Engineer: The target is the Rieske iron-sulfur subunit of the cytochrome bc1 complex from an Actinomycetes bacterium. The binder is an antibody Fv, with its heavy chain (HC) and light chain (LC) each numbered sequentially.

Target sequence: MSRRTAFVRNNGMSEAGDPSFTILYSRCVHLGCPVQPNGPIDEDSIKKIKNVELRPVLAQSFGCPCHGGQYNAEGNRTAGPPVRSLDRYSFSIRNGKLILGELFAVGNVSGTGANATISRFPWSVPGTHVDGLESWLYPLVPSQVTG

Starting design: VH: EVKLHQSGAELVNPGASVKISCKAPGYSFPSIYIEWVKQRPGHGLEWIGEIEPGYGKINYNEKFKDKATFTADTSSNTAYMQLSSLTSDDSAVYYCAKDDIIYWGQGTTVTVSS VL: DIELTQSPSSMYASLGERVTITCKASQDIGELLNWFQQKPGKSPKTLIYHADILEDGVPSRFSGSGSGQDYSLIISSLEFEDMGIYYCLQFYEDPDTFGGGTKLELK

This is the structural model for those sequences.
């Protein structure tokens, strides 16, 4: 039975000495197709079955097979029709455990890994697919194109 | 703190349907998971399934897939469960819960008349 | 489906006594297990989540432990208000499943 899927990258320790992770939701923000990592998944390392399956990845890009959307390792759009970054899960560490928080919409990410600055997209609900009609009807923070 | 508030008790006839509401006021409703649980005296607790309103993802326990239907209204922050073709076996207290069944609603008693 | 077997199914204990309730899973559930208490006529109240994390507002006499298939809820010194039924719940794999409950009664 299909569950929610996210890609998790271990960034090591932040400058503050806390474990740092990048947790990217696997749904394309254009029309919601599952994005695929363009590199390997560590199939043996992690499975969080309830609600979200966390698939461990190294830093790599992601491709949407439906309409050619491409995302870099931070989830920023690099090609195709997406207009914002991939959604992210927040997290906390309690008793040495990663506790998955809420999904949130991302406008842009500056920097990488533990040093990333995440610009949230607070006026949009995570999981909102943004096609041409929806972008016309709703105010959006412009996505960043890098490449 | 978000509190789950369920609709009131229902007394219904066999063969009818009932729709139970679960309201979660406050923060963004589409980003949470609402789960439904059945409790009957002597039969313990049974997970009916879950809904994530923002992605529209619904996951039913196979046992209940022909009994329960989940919907949600993001404008009112309310999840719904409809139970169909009611029988005496459907008489129970029904709970909604969120965040991997950490936070519970107050329960809704459904009584199917004999 | 993952079966959760609680032991004991019921017990009597005295005020101040240390109480241990166990929950055994039919497979490794990765500590994705919650404990909750239900008093007669009331909705469930979560005590412990993710096997060993105490929910805010729950007295520190409650604790949880375990890994793999074997989990325990511990009440270090029983109070009168602790009477009720205790359940474990796994959310590792669909469908979520519950233990059969442990009824705790005061002597």
């Amino acid at each position: 039975m299909s569950r929610r899927t996210a890609f998790v990258r271990n960034n090591g320790m932040s400058e503050a000495g806390d474990p740092s992770f990048t947790i990217l939701y696997s749904r394309c923000v254009h029309l919601g197709c599952p994005v695929q990592p363009n590199g390997p998944i560590d199939e043996d390392s992690i499975k969080k079955i309830k609600n979200v399956e966390l698939r461990p990845v190294l830093a790599q890009s992601f491709g949407c097979p439906c309409h050619g959307g491409q995302y870099n390792a931070e989830g920023n759009r690099t090609a195709g029709p997406p207009v914002r970054s991939l959604d992210r899960y927040s997290f906390s560490i309690r008793n040495g455990k990663l506790i998955l928080g809420e999904l949130f919409a991302v406008g842009n990410v500056s920097g990488t890994g533990a040093n990333a600055t995440i610009s949230r997209f607070p006026w949009s609900v995570p999981g909102t697919h943004v096609d041409g009609l929806e972008s016309w009807l709703y105010p959006l923070v412009p996505s960043q194109v890098t490449g | 703190e978000v509190k789950l508030h369920q609709s009131g008790a229902e007394l219904v006839n066999p063969g009818a349907s009932v729709k139970i509401s679960c309201k979660a006021p406050g923060y963004s409703f589409p980003s949470i998971y609402i789960e439904w649980v059945k409790q009957r005296p002597g039969h313990g607790l049974e997970w009916i399934g879950e809904i994530e309103p923002g992605y529209g993802k619904i996951n039913y326990n196979e046992k209940f897939k022909d009994k329960a239907t989940f919907t949600a209204d993001t404008s009112s922050n309310t999840a719904y469960m409809q139970l169909s073709s009611l029988t005496s076996d459907d008489s129970a207290v029904y709970y909604c819960a969120k965040d991997d069944i950490i936070y519970w609603g107050q329960g809704t008693t459904v009584t199917v008349s004999s | 489906d993952i079966e959760l077997t609680q032991s004991p199914s019921s017990m009597y204990a005295s005020l101040g006594e240390r109480v241990t309730i166990t929950c055994k899973a039919s497979q490794d559930i990765g500590e994705l297990l919650n404990w909750f208490q239900q008093k007669p006529g009331k909705s469930p109240k979560t005590l412990i989540y993710h096997a060993d994390i105490l929910e805010d507002g729950v007295p520190s006499r409650f604790s949880g432990s375990g890994s793999g298939q074997d989990y325990s809820l511990i009440i270090s010194s029983l109070e009168f208000e602790d009477m009720g039924i205790y359940y474990c719940l796994q959310f590792y794999e669909d469908p979520d499943t519950f233990g059969g409950g442990t009824k705790l009664e005061l002597k």

What site are we discussing?

Analyst: A surface of strands and loops, including the target's N-terminus and the stretches around Lys50, Lys97 and Trp123. Residues without HC or LC belong to the target. All structures and shifts in binding here are computed, with no measurement to confirm them.

Engineer: Are tyrosine in place of HC Phe29 and tryptophan in place of HC Tyr33 likely to make the binder stickier?

Analyst: No, it is predicted to be less sticky. Both changes enlarge aromatic side chains in CDR-H1, but neither design has a reliable pose, so contacts cannot explain the result. The starting design remains the template, our best so far.

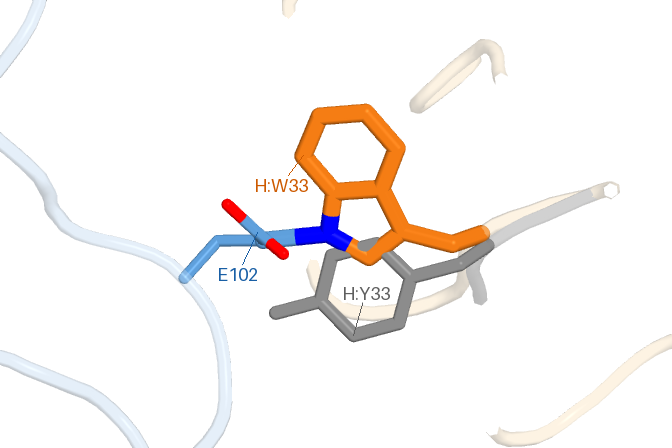
Tryptophan (orange) in place of HC Tyr33 (gray), near target Glu102 (blue), with the old binder laid onto the new pose. Dashes in these pictures mark polar contacts in a single prediction; the text goes by what most predictions agree on, which may be fewer bonds.

Engineer: Would tryptophan in place of LC Tyr49, with phenylalanine in place of LC His50, mature affinity?

Analyst: No, predicted affinity erodes. The junction of framework and CDR-L2 becomes more hydrophobic, but the binder's placement is too uncertain to suggest a cause. The template stays.

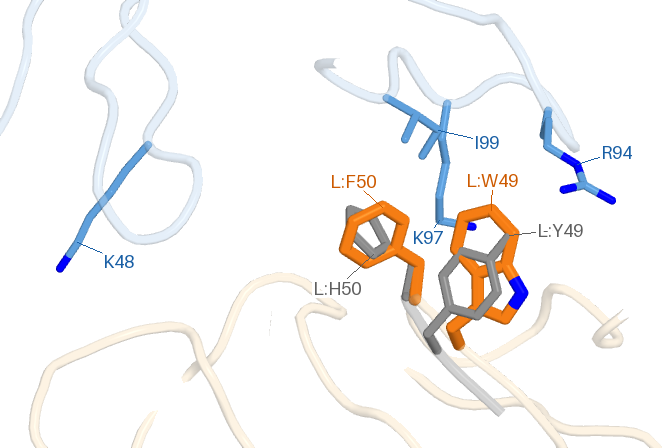
Tryptophan in place of LC Tyr49 and phenylalanine in place of LC His50, with target Lys48, Arg94, Lys97 and Ile99.

Engineer: Does it hurt to put leucine in place of HC Tyr33, phenylalanine in place of HC Gly54 and glutamine in place of LC Asp96?

Analyst: Yes, it hurts predicted binding. CDR-H1 loses a ring, CDR-H2 gains one and CDR-L3 loses a charge, again without a dependable pose to interpret. None is kept.

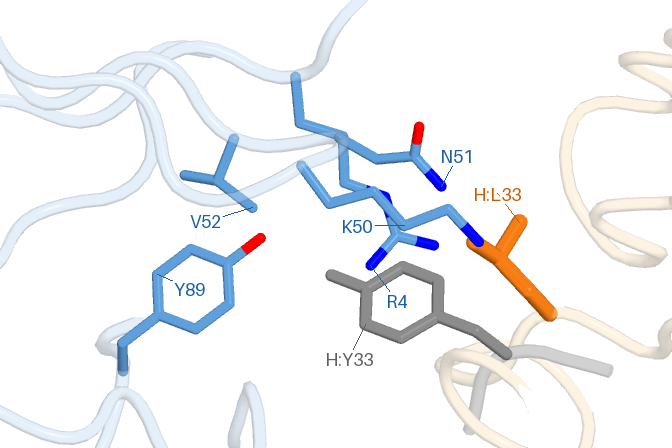
Leucine in place of HC Tyr33, with target Arg4, Lys50 and Asn51.

Engineer: What happens with glycine in place of HC Tyr55 and glutamate in place of LC Asp96?

Analyst: Predicted affinity falls. This round strips a ring from CDR-H2 and lengthens an acid in CDR-L3. Their contacts are unresolved, and the template is unchanged.

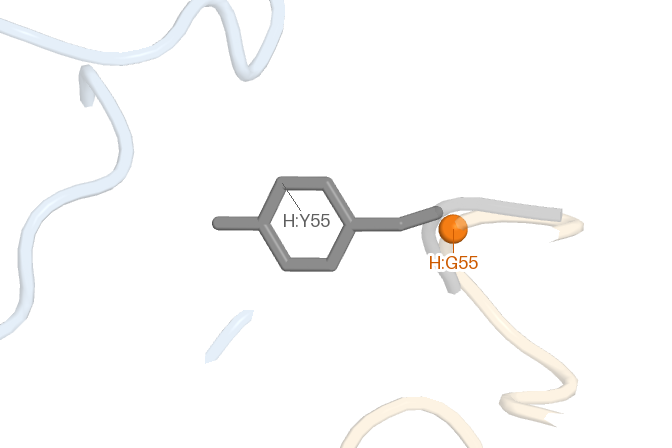
Glycine in place of HC Tyr55, with the old binder laid onto the new pose and no target residue close enough to draw.

Engineer: Is the binder likely stickier with arginine in place of HC Glu50, glutamate in place of HC Asn59 and serine in place of HC Asp100?

Analyst: No, it is expected to be less sticky. Charges are rearranged across CDR-H2 and CDR-H3, but no trustworthy pose shows what they face. We still have the starting design.

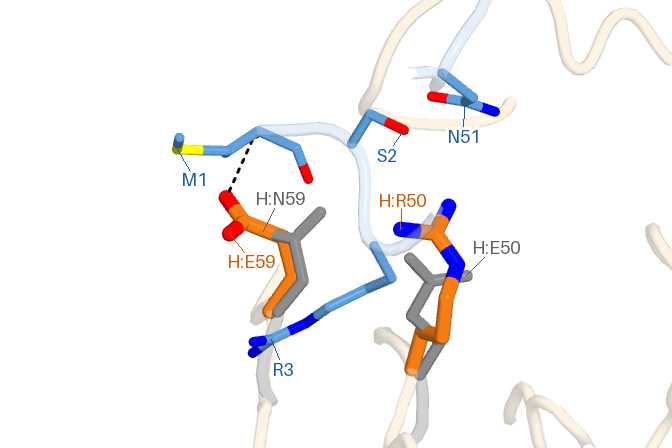
Arginine in place of HC Glu50 and glutamate in place of HC Asn59, near target Met1, Ser2, Arg3 and Asn51, with the old binder laid onto the new pose.

Engineer: Would valine in place of HC Pro30 and aspartate in place of HC Lys57 count as affinity-maturing?

Analyst: Yes, predicted affinity matures, and a credible pose emerges. HC Asp57 in CDR-H2 lies against Arg4 and forms a salt bridge with it, whereas the old lysine would presumably be repelled. HC Val30 makes no consistent contact, though removing proline could alter CDR-H1, so neither earns sole credit. Both enter the template.

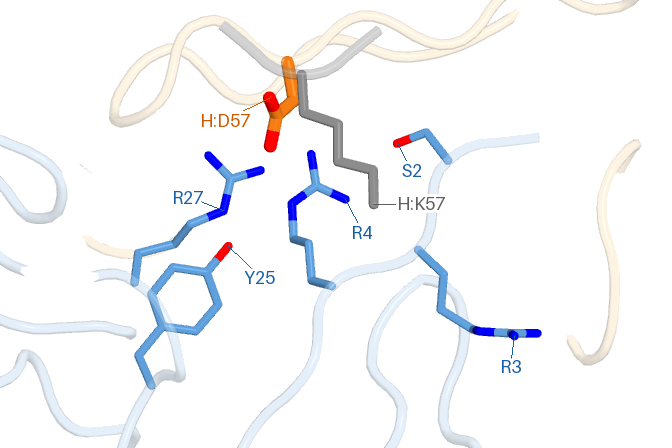
Aspartate in place of HC Lys57, with target Arg3, Arg4, Tyr25 and Arg27.

Engineer: Does binding suffer with tryptophan in place of HC Tyr33, asparagine in place of HC Asp100 and leucine in place of LC Asp94?

Analyst: No, they help predicted binding. In CDR-L3, the aspartate only grazes Lys50 and Asn51, while LC Leu94 nestles against both and Met1. HC Trp33 stays against Arg4 and Asn51 but gives up the tyrosine's hydrogen bond to Arg4, and HC Asn100 loosens the contact with Lys50.

Elsewhere, HC Trp47 and HC Asn59 now meet Met1, and HC Asn59 hydrogen-bonds to the Ser2 backbone. Better packing around the nonpolar methionine may outweigh the losses. All three changes carry forward.

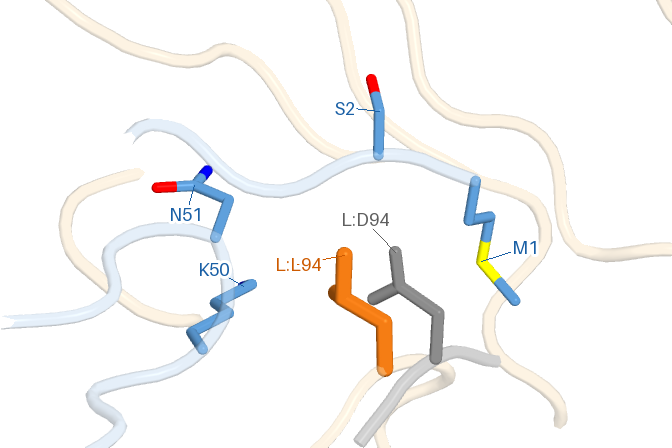
Leucine in place of LC Asp94, with target Met1, Ser2, Lys50 and Asn51.

Engineer: Describe the effect of glutamate in place of HC Tyr55 and aspartate in place of LC Ala51.

Analyst: Predicted affinity falls steeply, and the pose becomes unreliable. In the template, HC Tyr55 rests against Tyr25, Arg27, Leu103, Pro126 and Gly127, hydrogen-bonding to Asp87 and the Gly127 backbone. Glutamate lacks that broad ring and may repel Asp87. LC Ala51 only brushes Lys97, but its replacement could also contribute. Both changes are dropped.

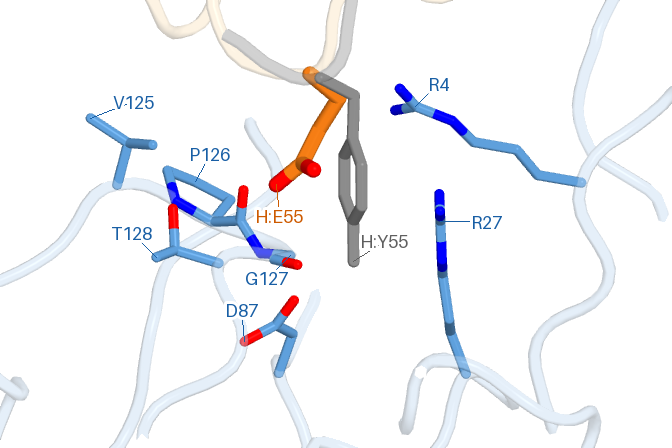
Glutamate in place of HC Tyr55, laid onto the earlier pose, with target Arg27, Asp87, Pro126 and Gly127.

Engineer: Are tyrosine in place of HC Phe29 and histidine in place of HC Gly54 likely to make it stickier?

Analyst: Yes, it is predicted to be stickier. HC Tyr29 settles against Phe121 and Pro122, where phenylalanine has no lasting contact. HC His54 leans on Trp123, where glycine merely skims Val125.

Backbone hydrogen bonds also form from HC Ser28 to Trp123 and from HC Ser31 to Leu103. HC Val30 shifts from Val125 to Glu102, HC Ser31 loses its bond to Glu102, and HC Tyr55 leaves Leu103. Together, the changes appear to reseat CDR-H1, and both join the template. The same tyrosine features in the unfavorable first round, so context seems to matter.

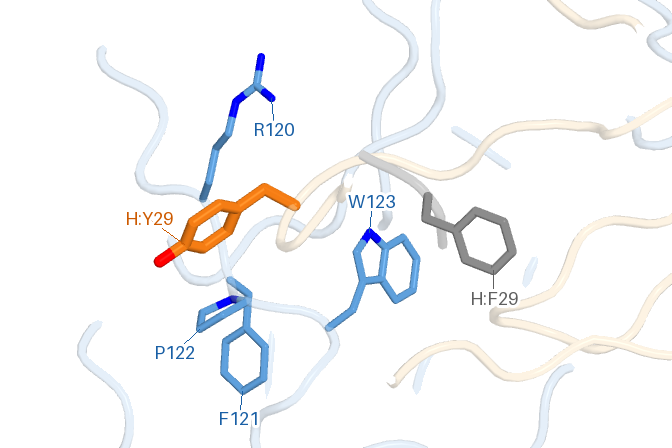
Tyrosine in place of HC Phe29, near target Phe121, Pro122 and Trp123, with the old binder laid onto the new pose.

Engineer: Would phenylalanine back in place of HC Tyr29, with histidine in place of HC Ser31, mature affinity?

Analyst: No, computed affinity erodes sharply. The phenylalanine loses Phe121 and Pro122. HC His31 touches and hydrogen-bonds to Glu102, but abandons serine's packing against Leu103 and Trp123. The backbone bonds to those residues vanish too, suggesting that the loop's close fit is disrupted. The template stands.

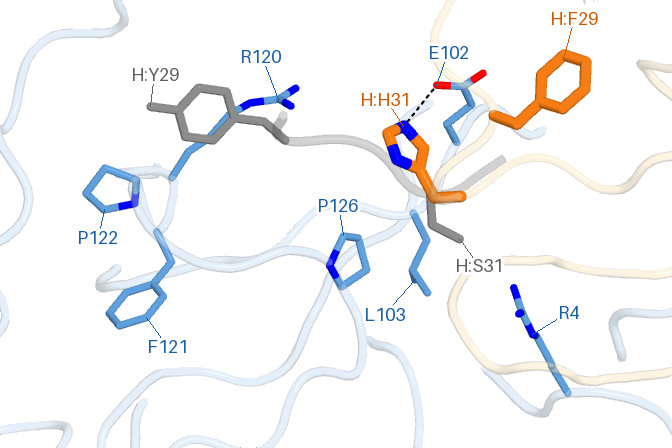
Phenylalanine in place of HC Tyr29 and histidine in place of HC Ser31, with target Glu102, Leu103, Phe121 and Pro122.

Engineer: Do glutamate in place of HC Ser31 and arginine in place of HC Lys98 hurt?

Analyst: Yes, they hurt predicted binding badly. HC Glu31 keeps serine's packing and gains a salt bridge to Arg4, but loses the backbone bond to Leu103. In CDR-H3, HC Arg98 loses lysine's faint touch on Glu102, and HC Asp99 no longer sits near that like charge. Some of this looks favorable, so the contacts explain the drop poorly, though the backbone bond may depend on a small residue. Neither change stays.

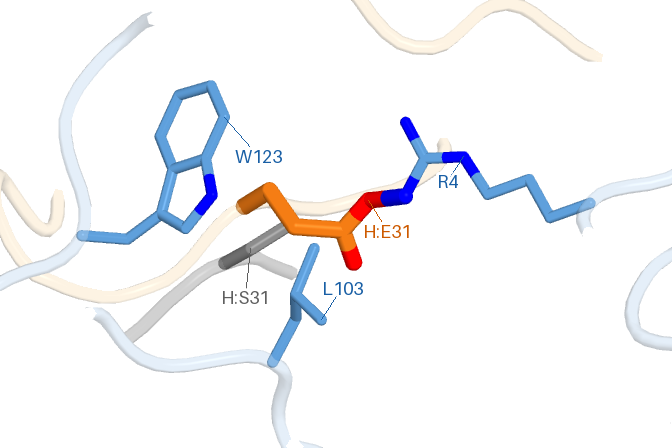
Glutamate in place of HC Ser31, with target Arg4, Leu103 and Trp123.

Engineer: What follows from glutamine in place of HC Asp57, tyrosine in place of HC Ile101 and glutamate in place of LC Asp96?

Analyst: Predicted affinity plunges, leaving no convincing pose. The template has salt bridges from HC Asp57 to Arg4 and from LC Asp96 to Lys50, which HC Ile101 just reaches. Neutralizing one acid, lengthening the other or adding bulk near Lys50 could each be responsible. We keep the template.

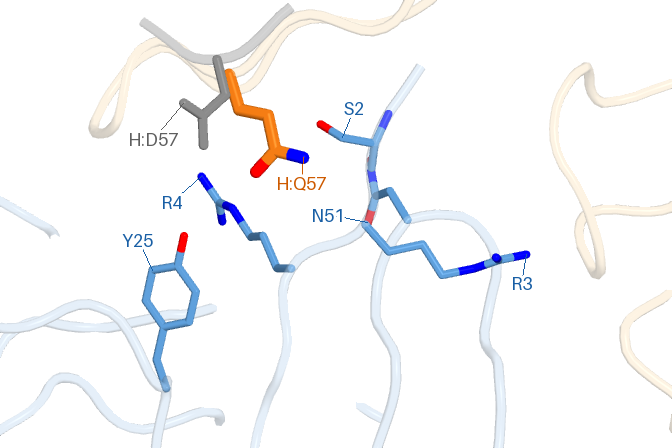
Glutamine in place of HC Asp57, laid onto the earlier pose, with target Arg3, Arg4, Tyr25 and Asn51.

Engineer: Is it likely stickier with tyrosine in place of HC Glu35 and glutamine in place of HC Tyr55?

Analyst: No, it is modelled as far less sticky. HC Tyr35 touches Lys50 but cannot reproduce glutamate's salt bridge. HC Gln55 meets only Gly127, forfeiting the ring's packing against Tyr25, Arg27 and Trp123 and the hydrogen bonds to Arg84 and Asp87. HC Ser28 and HC His54 also lose Trp123. Either change could be costly, and neither is retained.

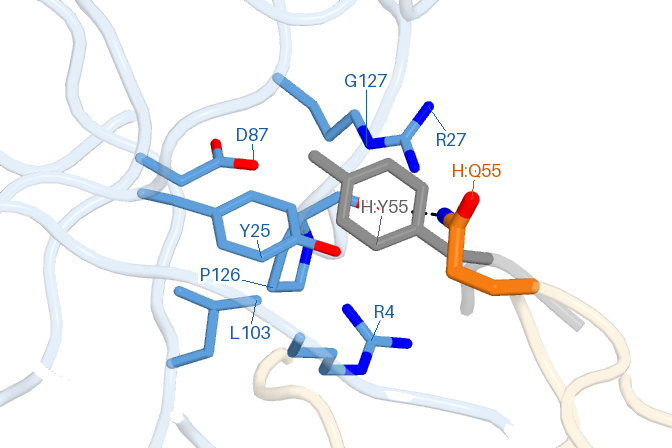
Glutamine in place of HC Tyr55, with target Tyr25, Arg27, Asp87 and Gly127.

Engineer: Would valine in place of HC Tyr29 and tyrosine in place of HC His54 be affinity-maturing?

Analyst: No, predicted affinity erodes severely. Valine exchanges packing against Phe121 and Pro122 for glancing contacts, HC Tyr54 meets Val125 instead of Trp123, and HC Ser28 loses its backbone bond. HC Tyr55 leaves Trp123 and regains Leu103 and Gly127, which apparently cannot compensate. The template holds.

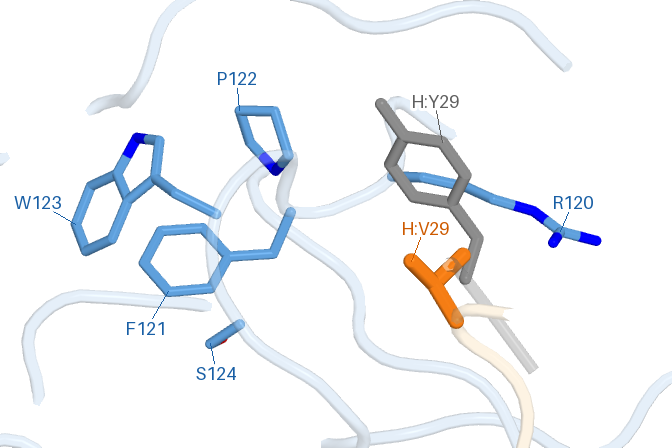
Valine in place of HC Tyr29, with target Phe121, Pro122, Trp123 and Ser124.

Engineer: Which design comes out best overall?

Analyst: The template from round nine, carrying HC Tyr29, HC Val30, HC Trp33, HC His54, HC Asp57, HC Asn100 and LC Leu94. Its predicted binding is far better than the start's, with moderate confidence in the interface.

Final design: VH: EVKLHQSGAELVNPGASVKISCKAPGYSYVSIWIEWVKQRPGHGLEWIGEIEPHYGDINYNEKFKDKATFTADTSSNTAYMQLSSLTSDDSAVYYCAKDNIIYWGQGTTVTVSS VL: DIELTQSPSSMYASLGERVTITCKASQDIGELLNWFQQKPGKSPKTLIYHADILEDGVPSRFSGSGSGQDYSLIISSLEFEDMGIYYCLQFYELPDTFGGGTKLELK

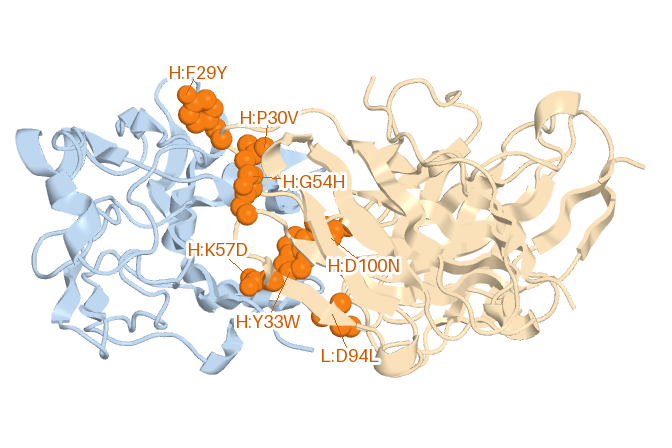
The whole final complex, with the target pale blue, the binder pale orange and side chains that differ from the start as orange spheres.

Engineer: What does this target want from a binder?

Analyst: The predictions favor acids facing its basic residues: HC Glu52 and HC Asp57 at Arg4; HC Glu35, HC Glu50 and LC Asp96 at Lys50; and LC Glu31 and LC Asp52 at Lys97.

They also favor rings along the Phe121 to Trp123 loop, supplied by HC Tyr29, HC His54 and HC Tyr55, the last also hydrogen-bonding to Arg84 and Asp87. Small HC Ser28 and HC Ser31 pair with the target's backbone, while HC Trp33 covers Arg4 and Asn51 and nonpolar LC Leu94 meets Met1.

They disfavor removing the ring at HC position 55, enlarging HC Ser31, replacing HC Tyr29 once its loop is seated, or disturbing the acids at Arg4 and Lys50. Since every round combines changes, these preferences for single positions remain inferences.